Designing a nanobody against a phage protein

An arginine, able to offer both a positive charge and hydrogen bonds, sits on a helix of this phage protein beside a hydrophobic patch of isoleucine, phenylalanine and tyrosine. This is the site approached by our binder, a nanobody of 118 residues. All structures and binding effects here are computed rather than measured, so they may be mistaken.

Target sequence: METVQIVRIKDVIIEKISANDEELKRIFGCSKRQAGERRREMKKLPSQQKHLLDSGQLVTIKGFYEYLQYRGSQPWKKEMAKTVKMTR

Starting nanobody: QVQLVESGGGLVQPGGSLRLSCVASGFISSSDVMNWFRQAPGKEREFVAGVIERLGITYYADSVKGRFTVSRDDAKNTVYLQMNSLKPEDTGVYYCKRIDLRRDEDLWGQGTQVTVSS

A model of the two together, with the target as the first chain:
Amino acid sequence: METVQIVRIKDVIIEKISANDEELKRIFGCSKRQAGERRREMKKLPSQQKHLLDSGQLVTIKGFYEYLQYRGSQPWKKEMAKTVKMTR
Amino acid sequence: QVQLVESGGGLVQPGGSLRLSCVASGFISSSDVMNWFRQAPGKEREFVAGVIERLGITYYADSVKGRFTVSRDDAKNTVYLQMNSLKPEDTGVYYCKRIDLRRDEDLWGQGTQVTVSS
Repeated sequence: METVQIVRIKDVIIEKISANDEELKRIFGCSKRQAGERRREMKKLPSQQKHLLDSGQLVTIKGFYEYLQYRGSQPWKKEMAKTVKMTR
Repeated sequence: QVQLVESGGGLVQPGGSLRLSCVASGFISSSDVMNWFRQAPGKEREFVAGVIERLGITYYADSVKGRFTVSRDDAKNTVYLQMNSLKPEDTGVYYCKRIDLRRDEDLWGQGTQVTVSS
């Protein structure tokens, strides 16, 4: 499913633009598989749930960008470790 | 209708700098995805950097982070790639690409050659 929302700069509220894995591949230059892996990681992390749409099949483009910056950080490592313990 | 023309490539020594330009012949929306790709001989095109002006984001391949900067000048209808600390591995043809998010369309420039020789 493809969802496109136009982001407007002037006097309108910036609308979220969401993407599926194929669109993320085209935008960010990763593989479709890599995009899906990151999106599924985001589904597991409470801090990232706000960026997901359509039961986790879509992610906002800006949210995905921010996740790529967050991934690998110390806070990310702590959140990931805590989340894995809670699902055991 | 819109055409993209890259320029600014050339021969440079390792450690040097170049600034690439991508000039669009027609309007490019601030919502368009503007990417740089490169292709070394015998290899596939690989992503280098991208910008989406309306969202205020720039993003880079790991191999160029901290060395390359992408930017956009709407008044000149131009996207730039500032390349610093160049390495022989950066050699290739550099392409500008526009993705129109609304029409699901890709547009490629013809490329500009960058050669980093030891």

Residues are numbered sequentially along each chain, not by an antibody convention. At the start, the binder's CDR3 forms salt bridges with the target's Arg26, while CDR1, CDR2 and framework Phe47 cover target residues Ile27, Phe28, Gly29, Ile61, Lys62 and Tyr65. Every change is made in the binder, and each variant is compared with the baseline, the best design so far.

We begin with L55P in CDR2, where leucine packs against the target's Ile61 and its backbone hydrogen-bonds to Lys62. The modelled interface deteriorates, and the variant has no reliable docked position. Proline lacks an amide hydrogen and restricts the backbone, so it may distort this loop.

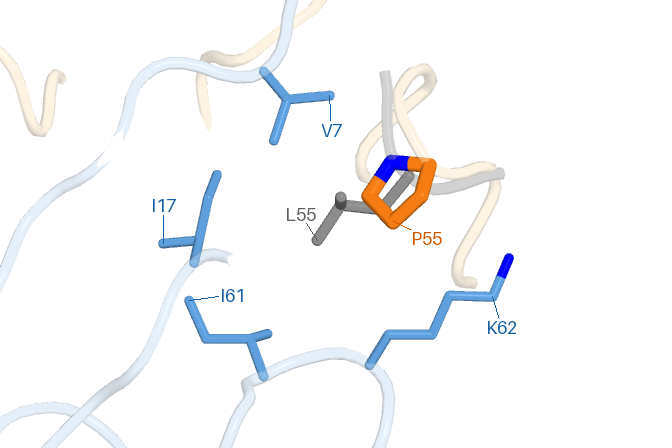
L55P near target Ile61 and Lys62, with the old side chain in gray, the new one in orange and target residues in blue. Here and below, any dashes link polar atoms that lie close in one sampled model; the description keeps to bonds found in a majority of the models.

K97R replaces a CDR3 lysine that has no lasting contact with the target. The change is predicted to destabilize the complex, and the binder's placement becomes uncertain. The contacts offer no explanation, though the bulkier arginine might disturb the base of the loop.

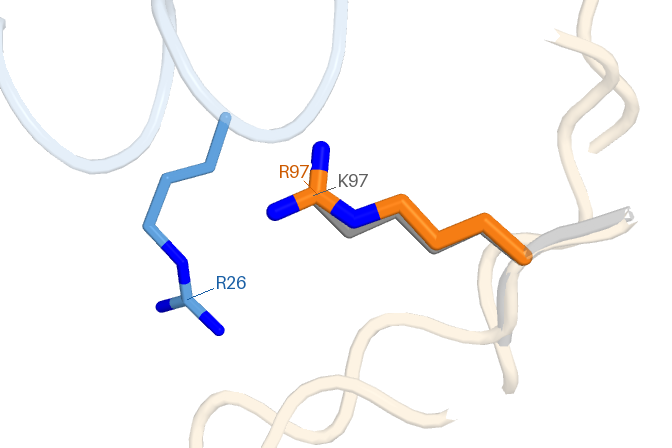
K97R, shown with target Arg26.

T58R+D104Q alters two loops. Thr58 hydrogen-bonds through its backbone to the target's Tyr65, and Asp104 forms a salt bridge with Arg26. The modelled interface improves, and this variant becomes the baseline. Arg58 keeps the backbone bond, while Gln104 hydrogen-bonds to both Glu23 and Arg26 of the target. A neutral amide may suit these oppositely charged neighbours, but this variant cannot divide the credit between its changes.

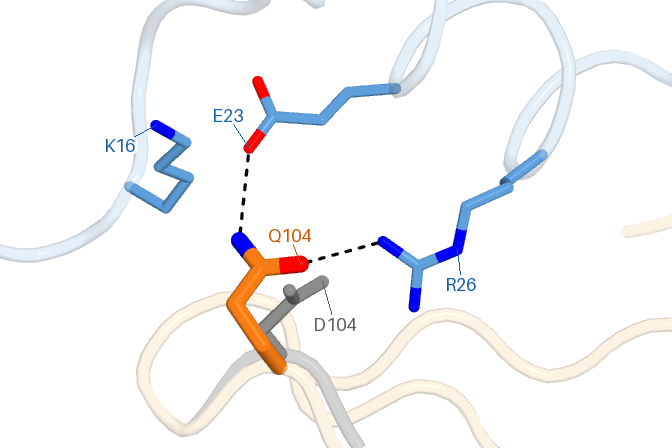
D104Q beside target Glu23 and Arg26.

In CDR1, S31P replaces a serine that makes no steady contact at this stage. The modelled interface deteriorates. Pro31 does pack on the target's Ile14, and some packing appears elsewhere, but binder Leu55 loses its backbone bond to Lys62. The contacts leave the cause unclear; proline may constrain CDR1 unfavorably.

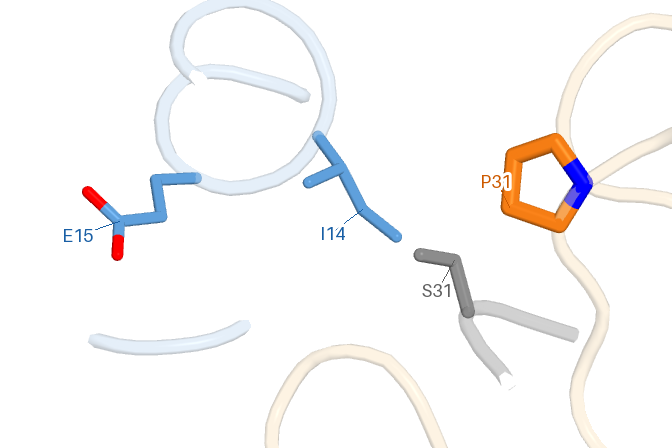
S31P with target Ile14 and Glu15.

Y59W enlarges a CDR2 aromatic residue that lies against the target's Phe28, Tyr65 and Leu68. It is predicted to stabilize the complex and is carried forward. Trp59 packs on Ile27 and Phe28 and hydrogen-bonds to the Phe28 backbone, while binder Leu55 gains contact with Ile14 and gives up its bond to Lys62. The indole probably suits this patch by combining a broad hydrophobic face with a hydrogen-bond donor.

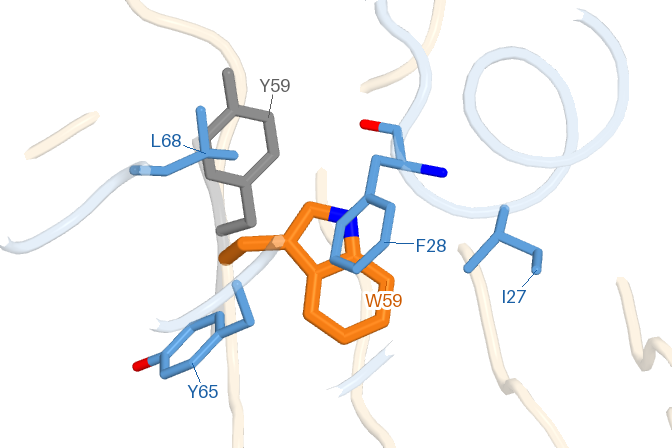
Y59W among target Ile27, Phe28, Tyr65 and Leu68.

I57L+W59Y replaces the isoleucine resting on the target's Tyr65, along with the tryptophan on Ile27 and Phe28. The modelled interface deteriorates sharply. Leu57 touches Lys62 and Tyr65, and Tyr59 still packs on Ile27 and Phe28 but bonds to the Ile27 backbone instead. Binder Phe47 loses contact with Phe28, and binder Leu101 with Ile61, suggesting a looser fit across the hydrophobic patch.

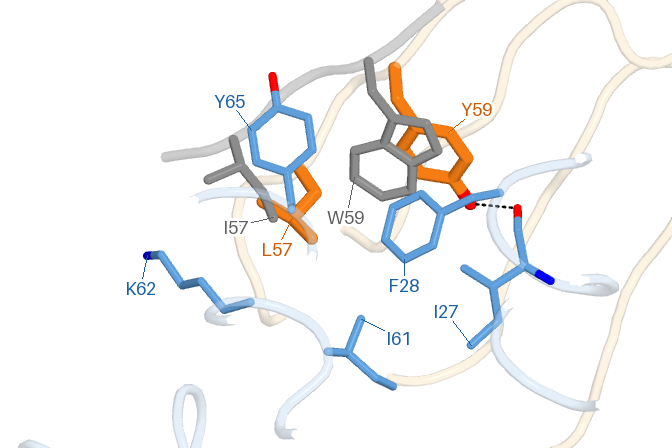
I57L+W59Y with target Ile27, Phe28, Lys62 and Tyr65.

I57V shortens that same isoleucine on the target's Tyr65 by one carbon. This is predicted to destabilize the complex. Valine still reaches Tyr65, but presumably covers less of its ring.

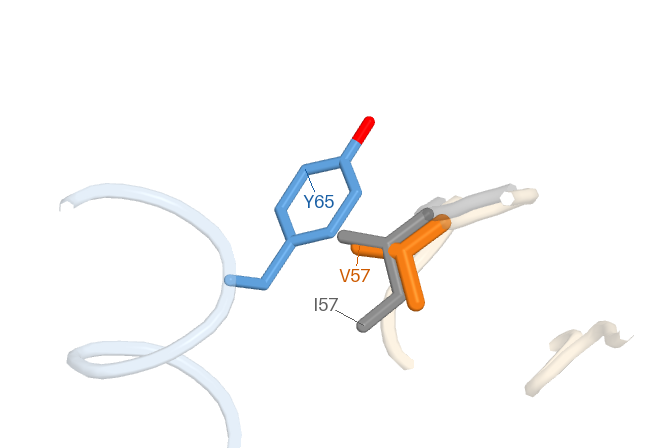
I57V next to target Tyr65.

V33T+N35Y concerns the target's Ile27, whose side chain packs with binder Val33 and whose backbone bonds to binder Asn35. A large deterioration of the modelled interface follows. Thr33 only grazes Ile27, while Tyr35 packs on it and bonds to the backbone of Arg26 and Ile27. The binder shifts, gaining some CDR2 contacts but pulling its Phe47 off Phe28 and Gly29. Tyrosine may be too large here, threonine too polar, or both.

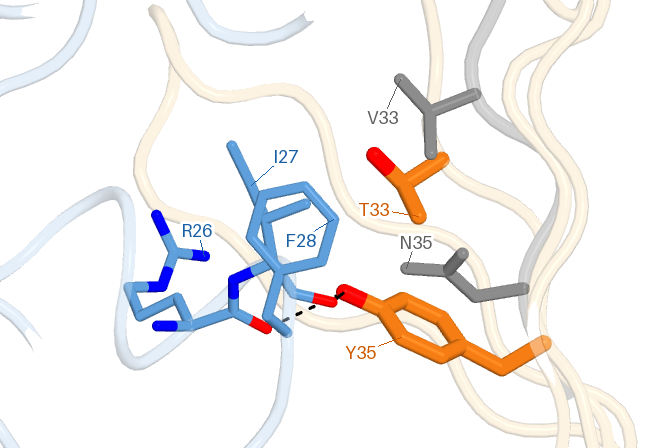
V33T+N35Y around target Arg26, Ile27 and Phe28.

E105Q removes the charge from a CDR3 glutamate that just brushes the target's Arg26. The modelled interface is essentially unchanged, and the baseline stands. Glutamine is equally peripheral, so this charge seems to matter little.

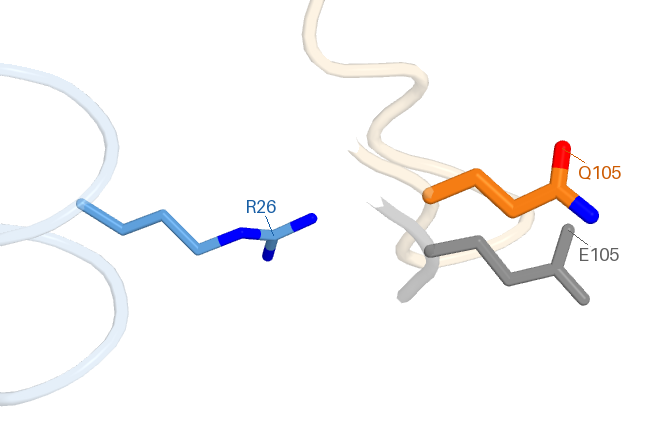
E105Q near target Arg26.

R102V replaces a CDR3 arginine in marginal contact with the target's Ile9. The modelled interface improves, giving a new baseline. Val102 packs on the target's Lys10. In CDR1, Phe27 now packs on Val7, and Ser31 packs on Lys10 and hydrogen-bonds to Asp11. Removing a long, positive side chain near Lys10 plausibly lets both loops settle against this helix.

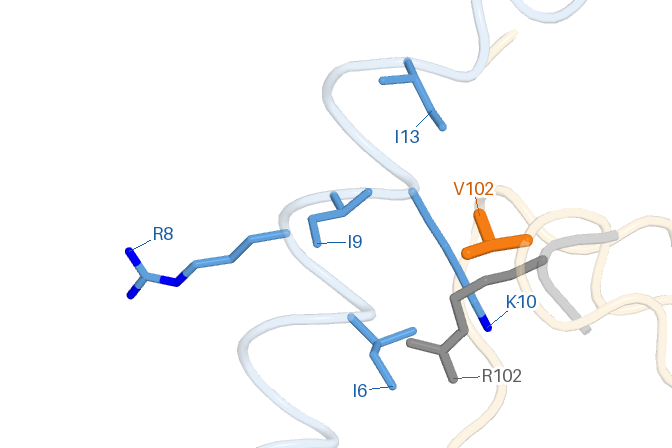
R102V with target Ile6, Ile9, Lys10 and Ile13.

D32S+I57P replaces the aspartate that forms a salt bridge with the target's Lys10 and the isoleucine on Tyr65. The pair is predicted to destabilize the complex severely, and no dependable binding arrangement emerges. Losing the charge pair and forcing proline into CDR2 could each contribute.

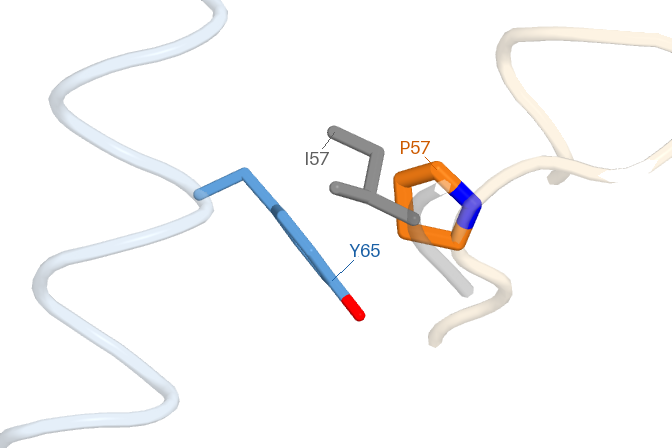
I57P beside target Tyr65.

L101E puts an acid in place of a CDR3 leucine that packs on the target's Ile27 and Ile61. The modelled interface deteriorates. Glu101 keeps contact with Ile27 and forms a salt bridge with Arg26, but it leaves Ile61 and comes close to the negative Glu23. Repulsion and lost hydrophobic packing probably outweigh the added attraction.

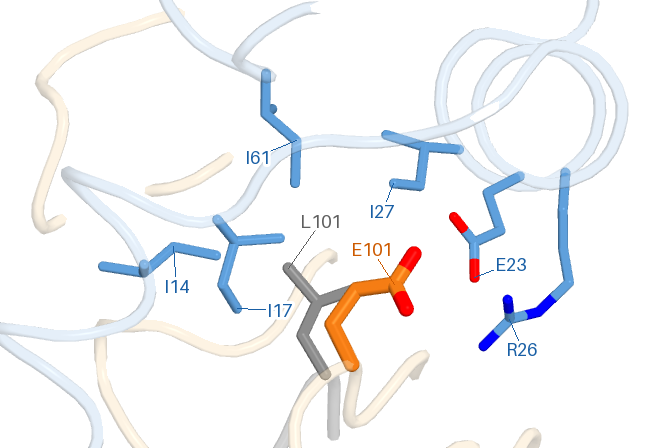
L101E among target Glu23, Arg26, Ile27 and Ile61.

R54P replaces a CDR2 arginine that lies along the target's Asp11 and Ile14 and forms a salt bridge with Asp11. The predicted destabilization is large. Proline scarcely reaches Ile14, and CDR1 loses contacts with Val7, Lys10 and Asp11. The arginine's reach and charge appear to help hold the binder on this helix, although proline may also bend the loop.

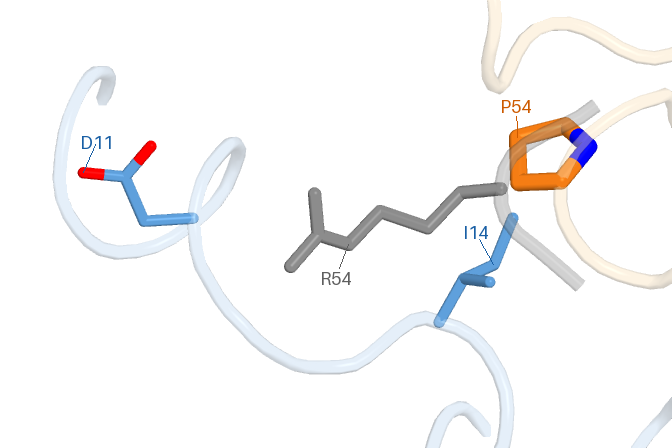
R54P with target Asp11 and Ile14.

W59Y, now on its own, replaces the tryptophan that covers the target's Ile27, Phe28 and Tyr65 and bonds to the Phe28 backbone. The modelled interface deteriorates. Tyrosine bonds to the Ile27 backbone but packs only on Phe28. This agrees with the earlier comparison and suggests that the larger ring fills the patch better.

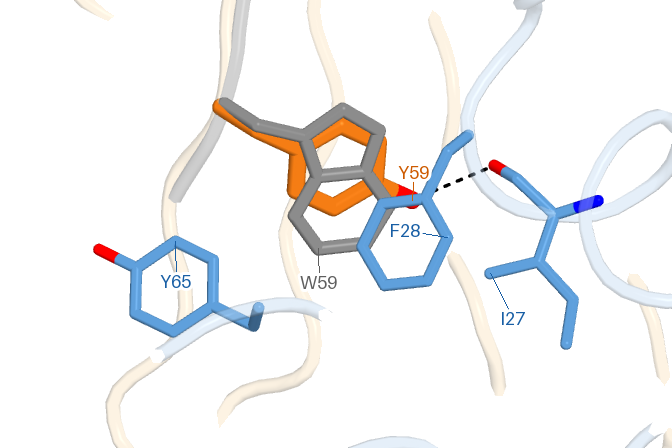
W59Y against target Ile27, Phe28 and Tyr65.

Q104D restores the original aspartate where glutamine hydrogen-bonds to the target's Arg26. It is predicted to destabilize the complex greatly, even though the salt bridge with Arg26 returns and CDR2 gains polar contacts with Glu15 and Lys62. The contacts alone do not explain this. An acid may be costly near the target's Glu23, especially as binder Asp106 already pairs with Arg26. With position 104 now isolated, we can say that the predictions favor glutamine over aspartate.

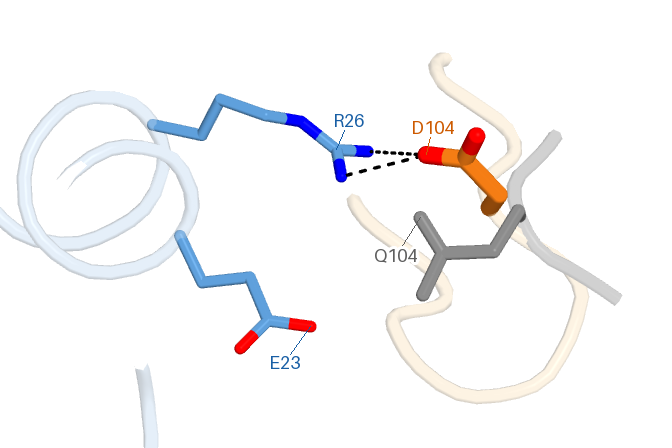
Q104D beside target Glu23 and Arg26.

S30Q+S31H enlarges two CDR1 serines. Ser30 lightly touches the target's Asp11, while Ser31 bonds to Asp11 and packs on Lys10 and Ile14. The modelled interface deteriorates. Gln30 finds no steady partner, and His31 packs on Ile14 and bonds to the Lys10 backbone. Binder Asp32 and Asp100 lose their salt bridges with Lys10, and binder Phe27 leaves Val7, so the added bulk may push the binder off the helix.

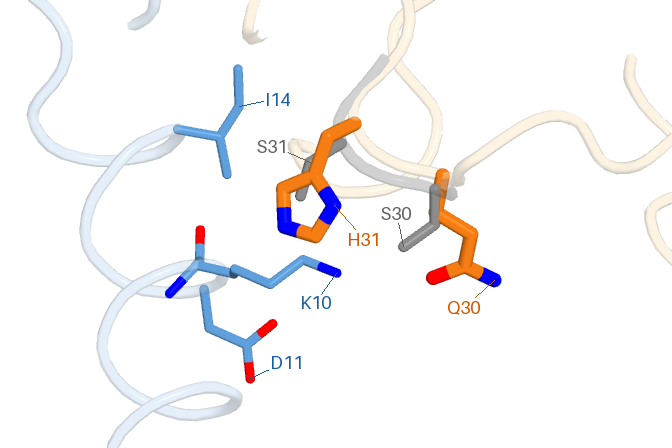
S30Q+S31H near target Lys10, Asp11 and Ile14.

R103M replaces a CDR3 arginine that skims the target's Ile6. Predicted stability stays about the same, and the baseline is kept. Methionine makes no lasting contact, as one might expect at the edge of an interface.

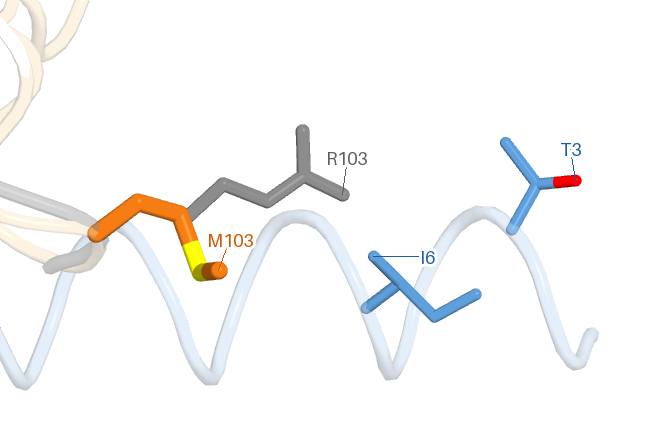
R103M with target Thr3 and Ile6.

The best design overall is T58R+Y59W+R102V+D104Q. Its modelled interface is greatly improved over the start and is predicted with confidence.

Final nanobody: QVQLVESGGGLVQPGGSLRLSCVASGFISSSDVMNWFRQAPGKEREFVAGVIERLGIRWYADSVKGRFTVSRDDAKNTVYLQMNSLKPEDTGVYYCKRIDLVRQEDLWGQGTQVTVSS

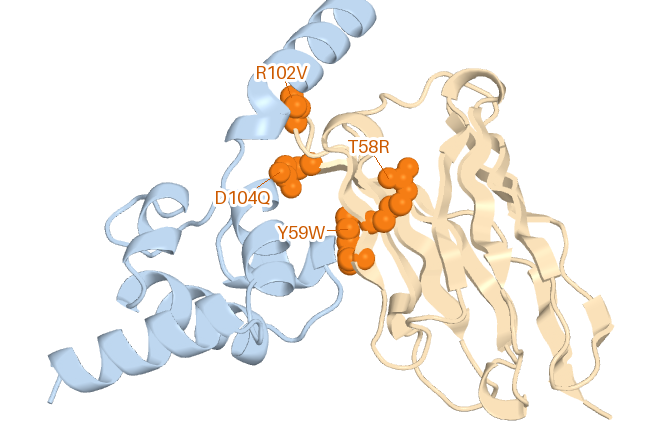
The final complex, with the target in pale blue, the binder in pale orange and the side chains that differ from the start as orange spheres.

What does this target want from a binder? On its hydrophobic patch of Ile27, Phe28, Ile61 and Tyr65, the predictions favor closely fitted nonpolar side chains: tryptophan at binder position 59, isoleucine at 57 and leucine at 101, supported by Val33 and Phe47, with Asn35 bonding to the target backbone. At the target's Arg26, they favor a neutral glutamine at binder position 104 alongside the existing Asp106.

Along the target helix bearing Lys10, Asp11 and Ile14, the favored binder has arginine at 54, a small serine at 31, valine at 102 and aspartates at 32 and 100 to meet the lysine. Binder positions 103 and 105 tolerate the changes tried, and the contribution of Arg58 remains unresolved. The predictions argue against proline at the CDR1 and CDR2 positions tested, arginine at 97, extra acids near the target's Glu23, and probably extra bulk around binder positions 31 and 35.